The target is a sulfate transporter/antisigma-factor antagonist (STAS) protein from Pseudonocardia, possibly just one domain of it, and the binder is an antibody Fv. None of these designs has been made or tested, so all structures and binding effects are predictions.

Target sequence: MEEQPERVSSPSEWHSAEGEARAVWLRPGVVCVSLTGEIDLLNCDGMGRWLEGLPADTIQLDLTGVRFLAVCGARRLAHLRAELQARSGTLRVLPPREPVIRRVLEATGPFEIVEPVVDSSG

Starting design: VH: EVQLVESGGGLVQPKGSLKLSCAASGFTFSDYYMNWVRQAPGKGLEWVARIEDESKNYATYYADSVKDRFTISRDDSQSMLYLQMNNLKTEDTAMYYCVREEIVITDYAVSLHFDYWGQGTLVTVSA VL: DIQMTQSTSSLSASLGDRVTISCRASQDLYSYLNWYQQKPDGTVKVLIYYANKLESGVPSRFSGSGSGTDYSLTISNLEQEDIATYFCQQIKDDPSTFGGGTKLEIK

A model of the two together, with the target as the first chain:
Amino acid sequence: MEEQPERVSSPSEWHSAEGEARAVWLRPGVVCVSLTGEIDLLNCDGMGRWLEGLPADTIQLDLTGVRFLAVCGARRLAHLRAELQARSGTLRVLPPREPVIRRVLEATGPFEIVEPVVDSSG
Amino acid sequence: EVQLVESGGGLVQPKGSLKLSCAASGFTFSDYYMNWVRQAPGKGLEWVARIEDESKNYATYYADSVKDRFTISRDDSQSMLYLQMNNLKTEDTAMYYCVREEIVITDYAVSLHFDYWGQGTLVTVSA
Amino acid sequence: DIQMTQSTSSLSASLGDRVTISCRASQDLYSYLNWYQQKPDGTVKVLIYYANKLESGVPSRFSGSGSGTDYSLTISNLEQEDIATYFCQQIKDDPSTFGGGTKLEIK
């Protein structure tokens, strides 16, 4: 048997070779999702489908743990925003720290940016 | 043909002020983000400041070494880029380049680079 | 700040040679790296963007390669006009930073 079992996706966790997400429910219909690692051409569709499957009206997306976000991944987030908006929901994004990721979000947006209360990211 | 022509460099004393200009032609200036890059004598290149276009409300960004002393600005109607330099220091001595930012979007990246550079204007800060 | 290191500050080669100029970053750039040429008269132009994409109008004898923290610019079939200083630049994080440059001379 493998020394470390491969992690399996679930309603509260999404796993891929290079990227992961965890959902923490703040209240019914409102979820905070922390995305970490790398989102590229190989895993962006899986991420998108998992996010779209969350039974939420409001998704607060924390990208501060993302090291790389391909444009295809950001387009999946734009599609999610449009689907949430169609049912009177919203996608809120914590500002990523890295300028390159902000650049990718700007190219595919607009996104609703939630300002960090105590974070000094600029 | 794209041209960027800097002017306004010269000799100035420490704590003095100077305003650099860059006249742009051969492209739609208002569609591009613009930057200043400098090179101290015998040294490498250092990014100084960036200004975005109208769609981004002309947001500005500065290197820490010049923040609160330098102000980048633009006049889209005249296709001009400016750098107001106040409280100058000897370490500000450099050739100052006006540069155009080109953004390239693919399925995996939003990259940028400086595709056109002026010939530079020399600023010398000396007592 | 991301530090960019070009360990070779000066390099001599003969016409027709293949020359490789190296650039190392203090952290993974995910290919967000450009190469510039500065001629002796001070004129600067971009050669390569996003690690390996050739800028329009740049001769195909220039190529870029690398990933992670290690990147290279290769000039095949060196010509007289290639006498210049070559700089790498990262655009992953603010402030954008340049390598110290590699001055190329012809023997």
């Amino acid at each position: 048997m493998e020394e470390q079992p491969e992690r399996v996706s679930s309603p509260s966790e999404w796993h891929s070779a290079e990227g992961e997400a965890r959902a923490v429910w703040l209240r019914p219909g409102v979820v905070c999702v922390s995305l970490t690692g790398e989102i590229d051409l190989l895993n962006c569709d899986g991420m998108g489908r998992w996010l779209e499957g969350l039974p939420a009206d409001t998704i607060q997306l924390d990208l501060t743990g993302v090291r790389f976000l391909a444009v295809c991944g950001a387009r999946r987030l734009a599609h999610l925003r449009a689907e949430l908006q169609a049912r009177s929901g919203t996608l809120r994004v914590l500002p990523p720290r890295e300028p390159v990721i902000r650049r990718v979000l700007e190219a595919t947006g607009p996104f609703e940016i939630v300002e960090p209360v105590v974070d000094s990211s600029g | 043909e794209v041209q960027l022509v800097e002017s306004g460099g010269g000799l100035v004393q420490p704590k003095g002020s100077l305003k650099l200009s860059c006249a742009a032609s051969g492209f739609t200036f208002s569609d591009y983000y613009m930057n200043w890059v400098r090179q101290a004598p015998g040294k490498g290149l250092e990014w100084v400041a960036r200004i975005e276009d109208e769609s981004k409300n002309y947001a500005t960004y500065y290197a820490d070494s010049v923040k609160d002393r330098f102000t980048i600005s633009r006049d889209d109607s005249q296709s001009m880029l400016y750098l107001q330099m106040n409280n100058l220091k000897t370490e500000d001595t450099a050739m100052y380049y006006c540069v155009r930012e080109e953004i390239v979007i693919t399925d995996y990246a939003v990259s940028l680079h400086f595709d056109y550079w002026g010939q530079g204007t020399l600023v010398t800060v000396s007592a | 700040d991301i530090q960019m290191t070009q360990s070779t500050s000066s390099l001599s080669a003969s016409l027709g040679d293949r020359v490789t100029i190296s650039c190392r970053a203090s952290q993974d750039l995910y290919s967000y790296l450009n190469w510039y040429q500065q001629k002796p008269d001070g004129t600067v132009k971009v050669l390569i963007y996003y690690a390996n994409k050739l800028e329009s109008g740049v001769p195909s004898r220039f190529s870029g390669s690398g990933s992670g923290t290690d990147y290279s610019l290769t000039i095949s079939n060196l010509e007289q006009e290639d006498i210049a200083t070559y700089f790498c630049q990262q655009i992953k994080d603010d402030p954008s930073t340049f390598g110290g440059g590699t001055k190329l001379e012809i023997k």

Numbering runs sequentially along each chain rather than following an antibody scheme.

The heavy chain reaches the target mainly through CDR-H3. Heavy-chain D107 hydrogen-bonds, backbone to backbone, with the target's helical V71 and C72, and forms a salt bridge with R75. Heavy-chain Y108 rests against target L41 and A70. Heavy-chain V110 and L112 lie along target R103, with V110 also touching V104 and bonding to R103 through its backbone. From CDR-H2, heavy-chain K56 pairs with target E106.

In CDR-L1, light-chain Y30 covers the target's loop residues E38, R67 and F68 and hydrogen-bonds to E38, while light-chain Y32 meets F68 and V100. In CDR-L3, the backbone of light-chain I91 bonds to target R103, light-chain K92 pairs with target E98, and light-chain D94 sits against target P99.

Each round mutates the baseline, the best design so far, and is compared with it.

## Round 1: A larger side chain in CDR-H3

What does heavy-chain A109I do to the starting design?

Result: Predicted affinity is lower, and the baseline stays. The alanine only grazes target V71, whereas isoleucine reaches target F68. An aliphatic side chain against an aromatic ring is normally a reasonable match, so the contacts do not explain the loss.

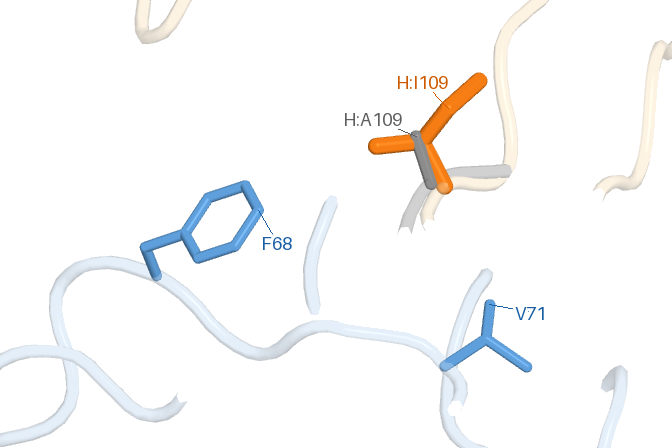
Heavy-chain A109I is shown with target F68 and V71, with the old side chain gray, the new one orange and the target's residues blue. The close-ups each come from a single predicted structure, whose polar contacts are dashed; the discussion ignores those that don't recur across predictions.

## Round 2: An acid in CDR-L3

How does light-chain I91E fare?

Result: The modelled interface improves, and I91E joins the baseline. Glutamate keeps the backbone hydrogen bond to target R103 and adds a salt bridge with the same residue. The gain probably comes from giving this arginine, already flanked by hydrophobic binder side chains, a partner for its positive charge.

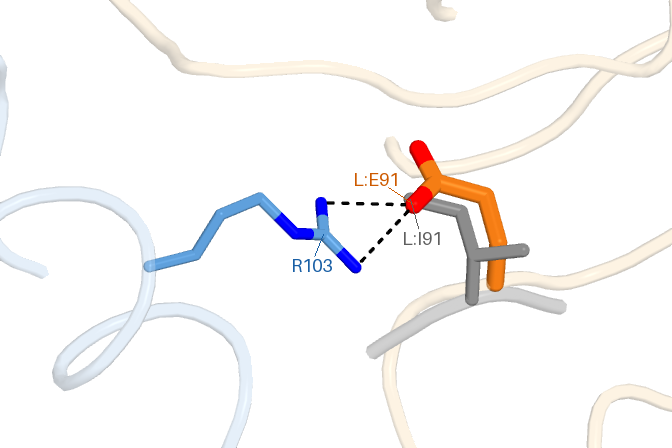
Light-chain I91E is shown with target R103.

## Round 3: Related residues on both chains

What follows from heavy-chain K56R+Y108H together with light-chain Y32F?

Result: Computed binding goes down sharply, and the mutations are dropped. In CDR-H2, R56 keeps the salt bridge with target E106. In CDR-H3, H108 keeps the tyrosine's backbone bond to target V71 but loses its contact with L41. Light-chain F32 touches target F68 as well as V100, the tyrosine's only partner in this baseline.

The binder also settles in a different position. Lost packing against L41 may contribute, but no single mutation can be blamed.

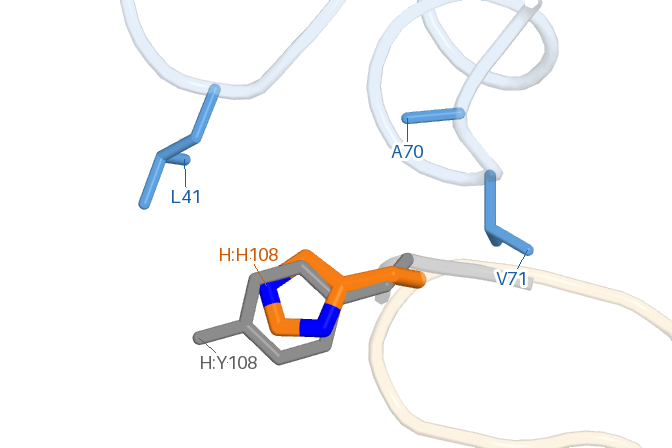
Heavy-chain Y108H is shown with target L41, A70 and V71.

## Round 4: Position 109 again

With light-chain E91 now in place, what is the effect of heavy-chain A109I?

Result: The predicted effect is again negative, so alanine stays. As before, a faint contact with target V71 gives way to packing against F68. An added hydrophobic contact evidently does not guarantee a better model.

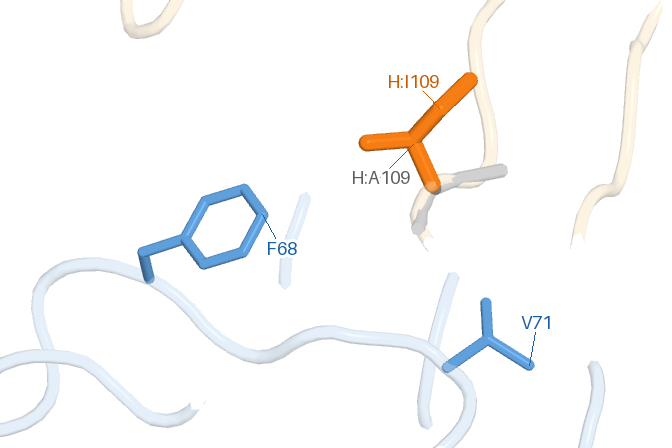
Heavy-chain A109I is shown beside target F68 and V71.

## Round 5: A smaller side chain in CDR-L1

What happens with light-chain Y32V?

Result: The design ranks far lower and is set aside. The tyrosine lies against V100 on a target helix, but with valine the binder cannot be placed reliably, so there are no new contacts to read. A short, branched side chain may be unable to fill the space the tyrosine occupies.

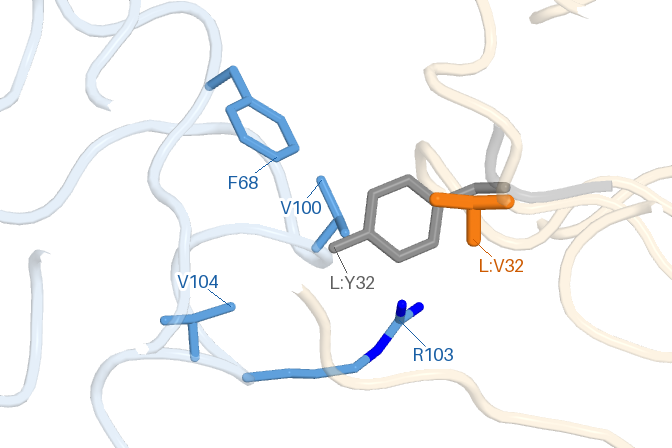
Light-chain Y32V is shown with target F68, V100, R103 and V104.

## Round 6: Leucine in CDR-H3

How does heavy-chain D107L compare with the baseline?

Result: The modelled interface deteriorates, and aspartate is retained. Leucine preserves the backbone hydrogen bonds to target V71 and C72 but cannot form the salt bridge with R75. A bulky nonpolar group may be poorly suited to this polar spot, though the round cannot separate that from the loss of charge.

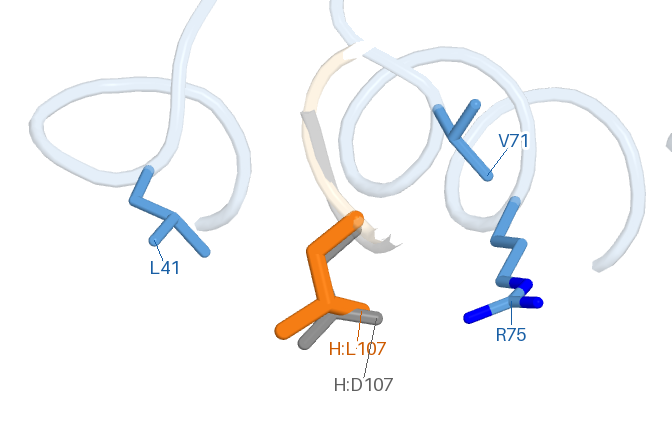
Heavy-chain D107L is shown with target L41, V71 and R75.

## Round 7: Glycine in CDR-H3

And what about heavy-chain D107G?

Result: Predicted affinity is much lower, leaving the baseline unchanged. The position loses all consistent contact with the target, including the backbone bonds to V71 and C72 as well as the salt bridge with R75. Glycine could make those backbone bonds in principle, so its flexibility may be letting the loop slip out of the shape they require.

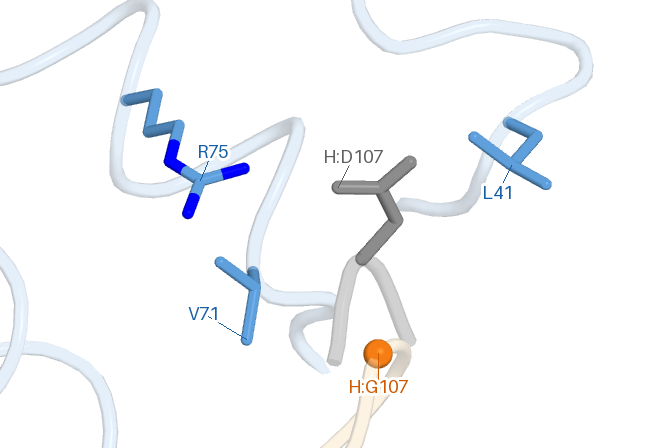
Heavy-chain D107G is shown with target L41, V71 and R75.

## Round 8: Serine in CDR-L2

What is the effect of light-chain Y50S?

Result: Computed binding goes up, and Y50S is carried forward alongside I91E. The tyrosine only brushes target F68, and serine makes no lasting contact at all. Removing a bulky ring may relieve crowding near F68, but the contacts themselves offer no explanation.

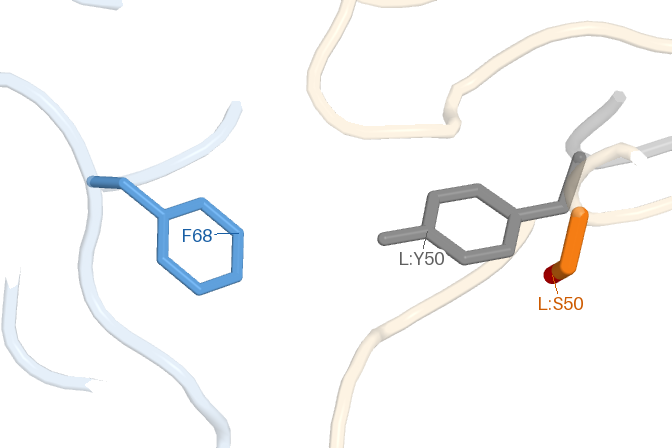
Light-chain Y50S is shown with target F68.

## Round 9: Three loops together

What comes of heavy-chain L112W combined with light-chain Y32F+D93G?

Result: The predicted effect is strongly negative, and none is kept. In the baseline, heavy-chain L112 lies against target R103 and light-chain Y32 against V100. Light-chain D93 touches target P99 and sits near the similarly charged E98.

The mutant has no dependable binding pose. Tryptophan may be too bulky, glycine may loosen CDR-L3, or the tyrosine's hydroxyl may matter, and these possibilities cannot be told apart here.

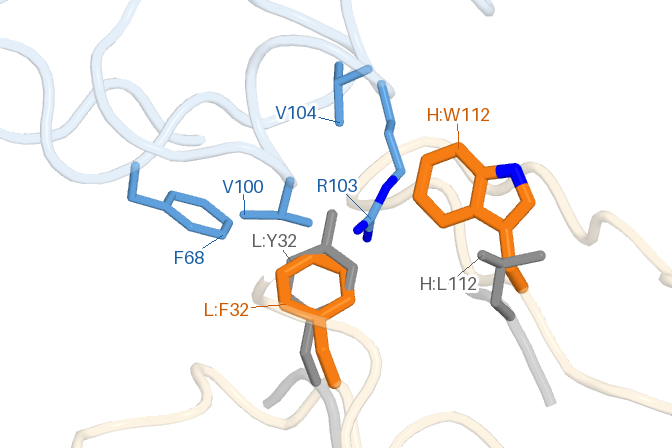
Light-chain Y32F and heavy-chain L112W are shown with target F68, V100, R103 and V104.

## Round 10: Several CDR-H3 positions

How does heavy-chain I103E+T106S+A109I fare?

Result: This design ranks higher, and all three mutations enter the baseline. Heavy-chain position 103 has no stable target contact as either residue, and position 106 still only skims target V71 and R75. I109 again reaches target F68. Meanwhile, heavy-chain I105 loses its contact with target V71, and light-chain Y30 loses its contact with R67.

These changes do not clearly account for the gain. Since A109I alone lowered predicted affinity twice, its effect may depend on the accompanying mutations or on light-chain S50, or the others may simply outweigh it.

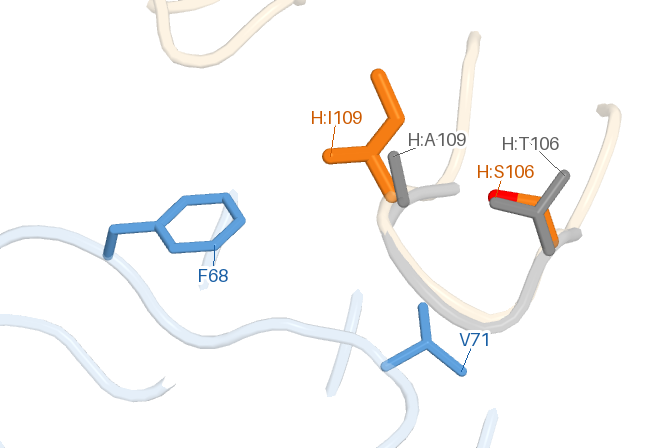
Heavy-chain T106S+A109I is shown with target F68 and V71.

## Round 11: A hydroxyl in CDR-L1

What does light-chain Y30F do?

Result: Predicted affinity is about the same, and the baseline keeps tyrosine. Phenylalanine gives up the hydrogen bond to target E38 but still lies against E38 and F68. This suggests that the ring matters more here than the hydroxyl.

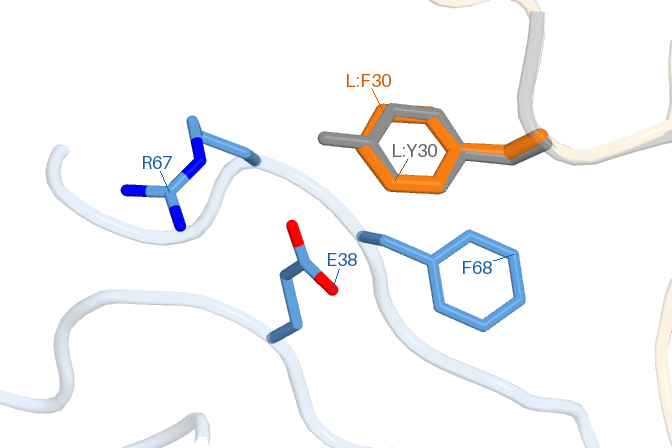
Light-chain Y30F is shown with target E38, R67 and F68.

## Round 12: Exchanging rings and branches

What happens when heavy-chain V110Y is joined by light-chain Y30F+Y32I?

Result: The modelled interface deteriorates badly, and the set is discarded. Heavy-chain Y110 extends its packing beyond target R103 and V104 to A107, but loses the backbone bond to R103. Light-chain F30 loses the hydrogen bond to target E38, while I32 still touches V100.

Elsewhere, heavy-chain I109 leaves target F68 and I105 regains V71. Light-chain D94 forms a salt bridge with target R103, but the positive heavy-chain R50 also comes close to that arginine. Y30F alone made little difference, so suspicion falls on V110Y, Y32I or the combination.

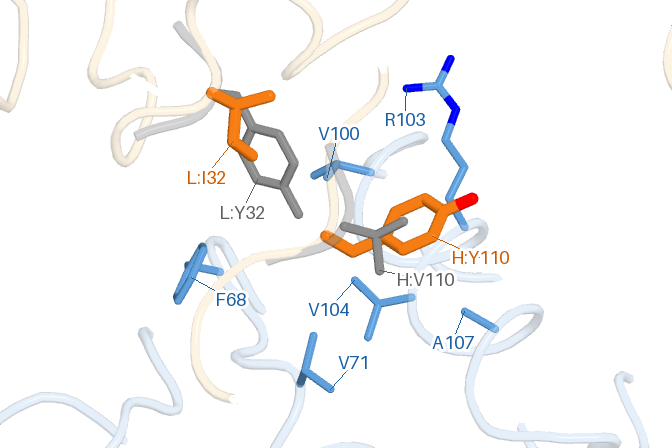
Heavy-chain V110Y and light-chain Y32I are shown with target F68, V71, V100, R103, V104 and A107.

## Round 13: Position 106 again

Does heavy-chain S106L make a difference?

Result: Computed binding hardly moves, and serine stays. Leucine, like serine and threonine before it, makes only glancing contact with target V71 and R75. The position seems too peripheral for a larger side chain to matter.

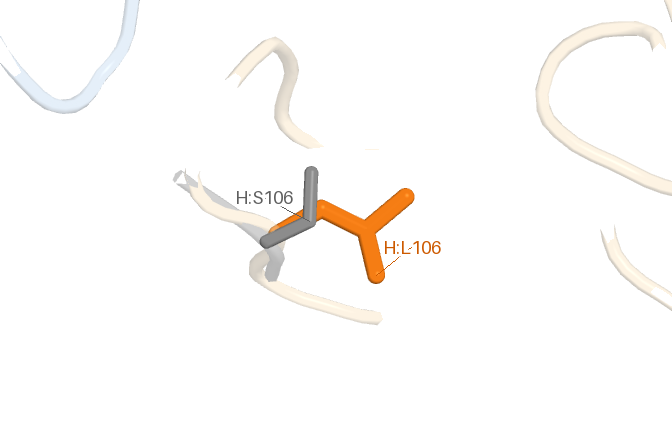
Heavy-chain S106L is shown, with no target residue near enough to be drawn.

## Round 14: Lysines and a reversion

What follows from heavy-chain K56Q+I109A with light-chain K92Y?

Result: The design ranks lower, so the baseline holds. Heavy-chain Q56 loses the salt bridge with target E106, and A109 trades F68 for a faint touch on V71. Light-chain Y92 replaces the salt bridge to target E98 with packing against E98 and V100 and a hydrogen bond to the R67 backbone.

Light-chain Y30 also gains packing and a hydrogen bond with target R67, and Y32 gains F68, but E91 loses its backbone bond to R103. The new contacts may not make up for the lost charge pairs, although no mutation is isolated.

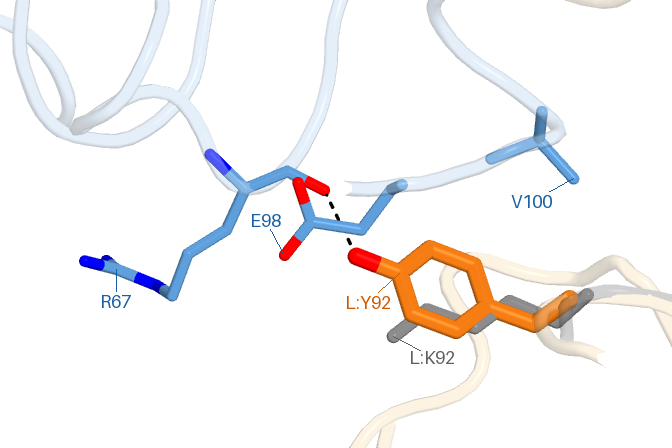
Light-chain K92Y is shown with target R67, E98 and V100.

## Round 15: Serine in CDR-H3

How does heavy-chain D107S compare?

Result: The predicted effect is roughly neutral, and aspartate remains. Serine keeps the backbone bonds to target V71 and C72 without the salt bridge to R75, so that bridge appears dispensable in this baseline. Taken with the leucine and glycine results on an earlier baseline, this suggests a need for a small polar residue that preserves the backbone geometry.

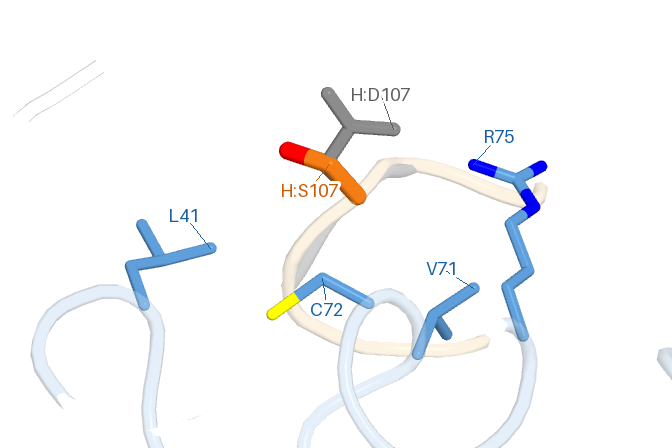
Heavy-chain D107S is shown with target L41, V71, C72 and R75.

## The best design and what the target favors

The best design is the one from round 10, carrying heavy-chain I103E+T106S+A109I and light-chain Y50S+I91E. Its predicted affinity is far higher than that of the start, and its interface is modelled with confidence.

Final design: VH: EVQLVESGGGLVQPKGSLKLSCAASGFTFSDYYMNWVRQAPGKGLEWVARIEDESKNYATYYADSVKDRFTISRDDSQSMLYLQMNNLKTEDTAMYYCVREEEVISDYIVSLHFDYWGQGTLVTVSA VL: DIQMTQSTSSLSASLGDRVTISCRASQDLYSYLNWYQQKPDGTVKVLIYSANKLESGVPSRFSGSGSGTDYSLTISNLEQEDIATYFCQQEKDDPSTFGGGTKLEIK

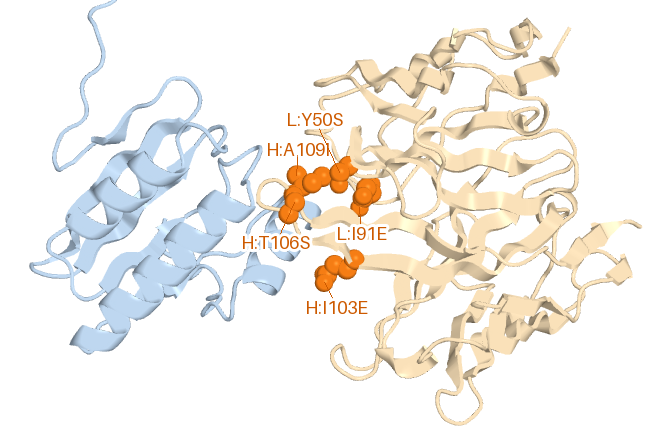
The whole final complex is shown with the target pale blue, the binder pale orange and the side chains that differ from the start as orange spheres.

The predictions favor a binder that surrounds target R103, with glutamate at light-chain 91 meeting its charge and aliphatic residues at heavy-chain 110 and 112 lying along it. They favor aspartate or serine at heavy-chain 107, holding the backbone against target V71 and C72.

The target's hydrophobic L41, F68 and V100 are met by aromatic rings at heavy-chain 108 and light-chain 30 and 32. Tyrosine or phenylalanine serves at 30, but tyrosine is the safest choice at 32, since every design replacing it ranks far lower. A small residue is favored at light-chain 50, and isoleucine at heavy-chain 109 is supported only in combination. The lysines at heavy-chain 56 and light-chain 92, facing target E106 and E98, look worth keeping, though neither is changed alone.

The models argue against glycine or leucine at heavy-chain 107 and valine at light-chain 32. Less certainly, because they appear only in combinations, they also discourage large aromatics at heavy-chain 110 and 112 and histidine at heavy-chain 108.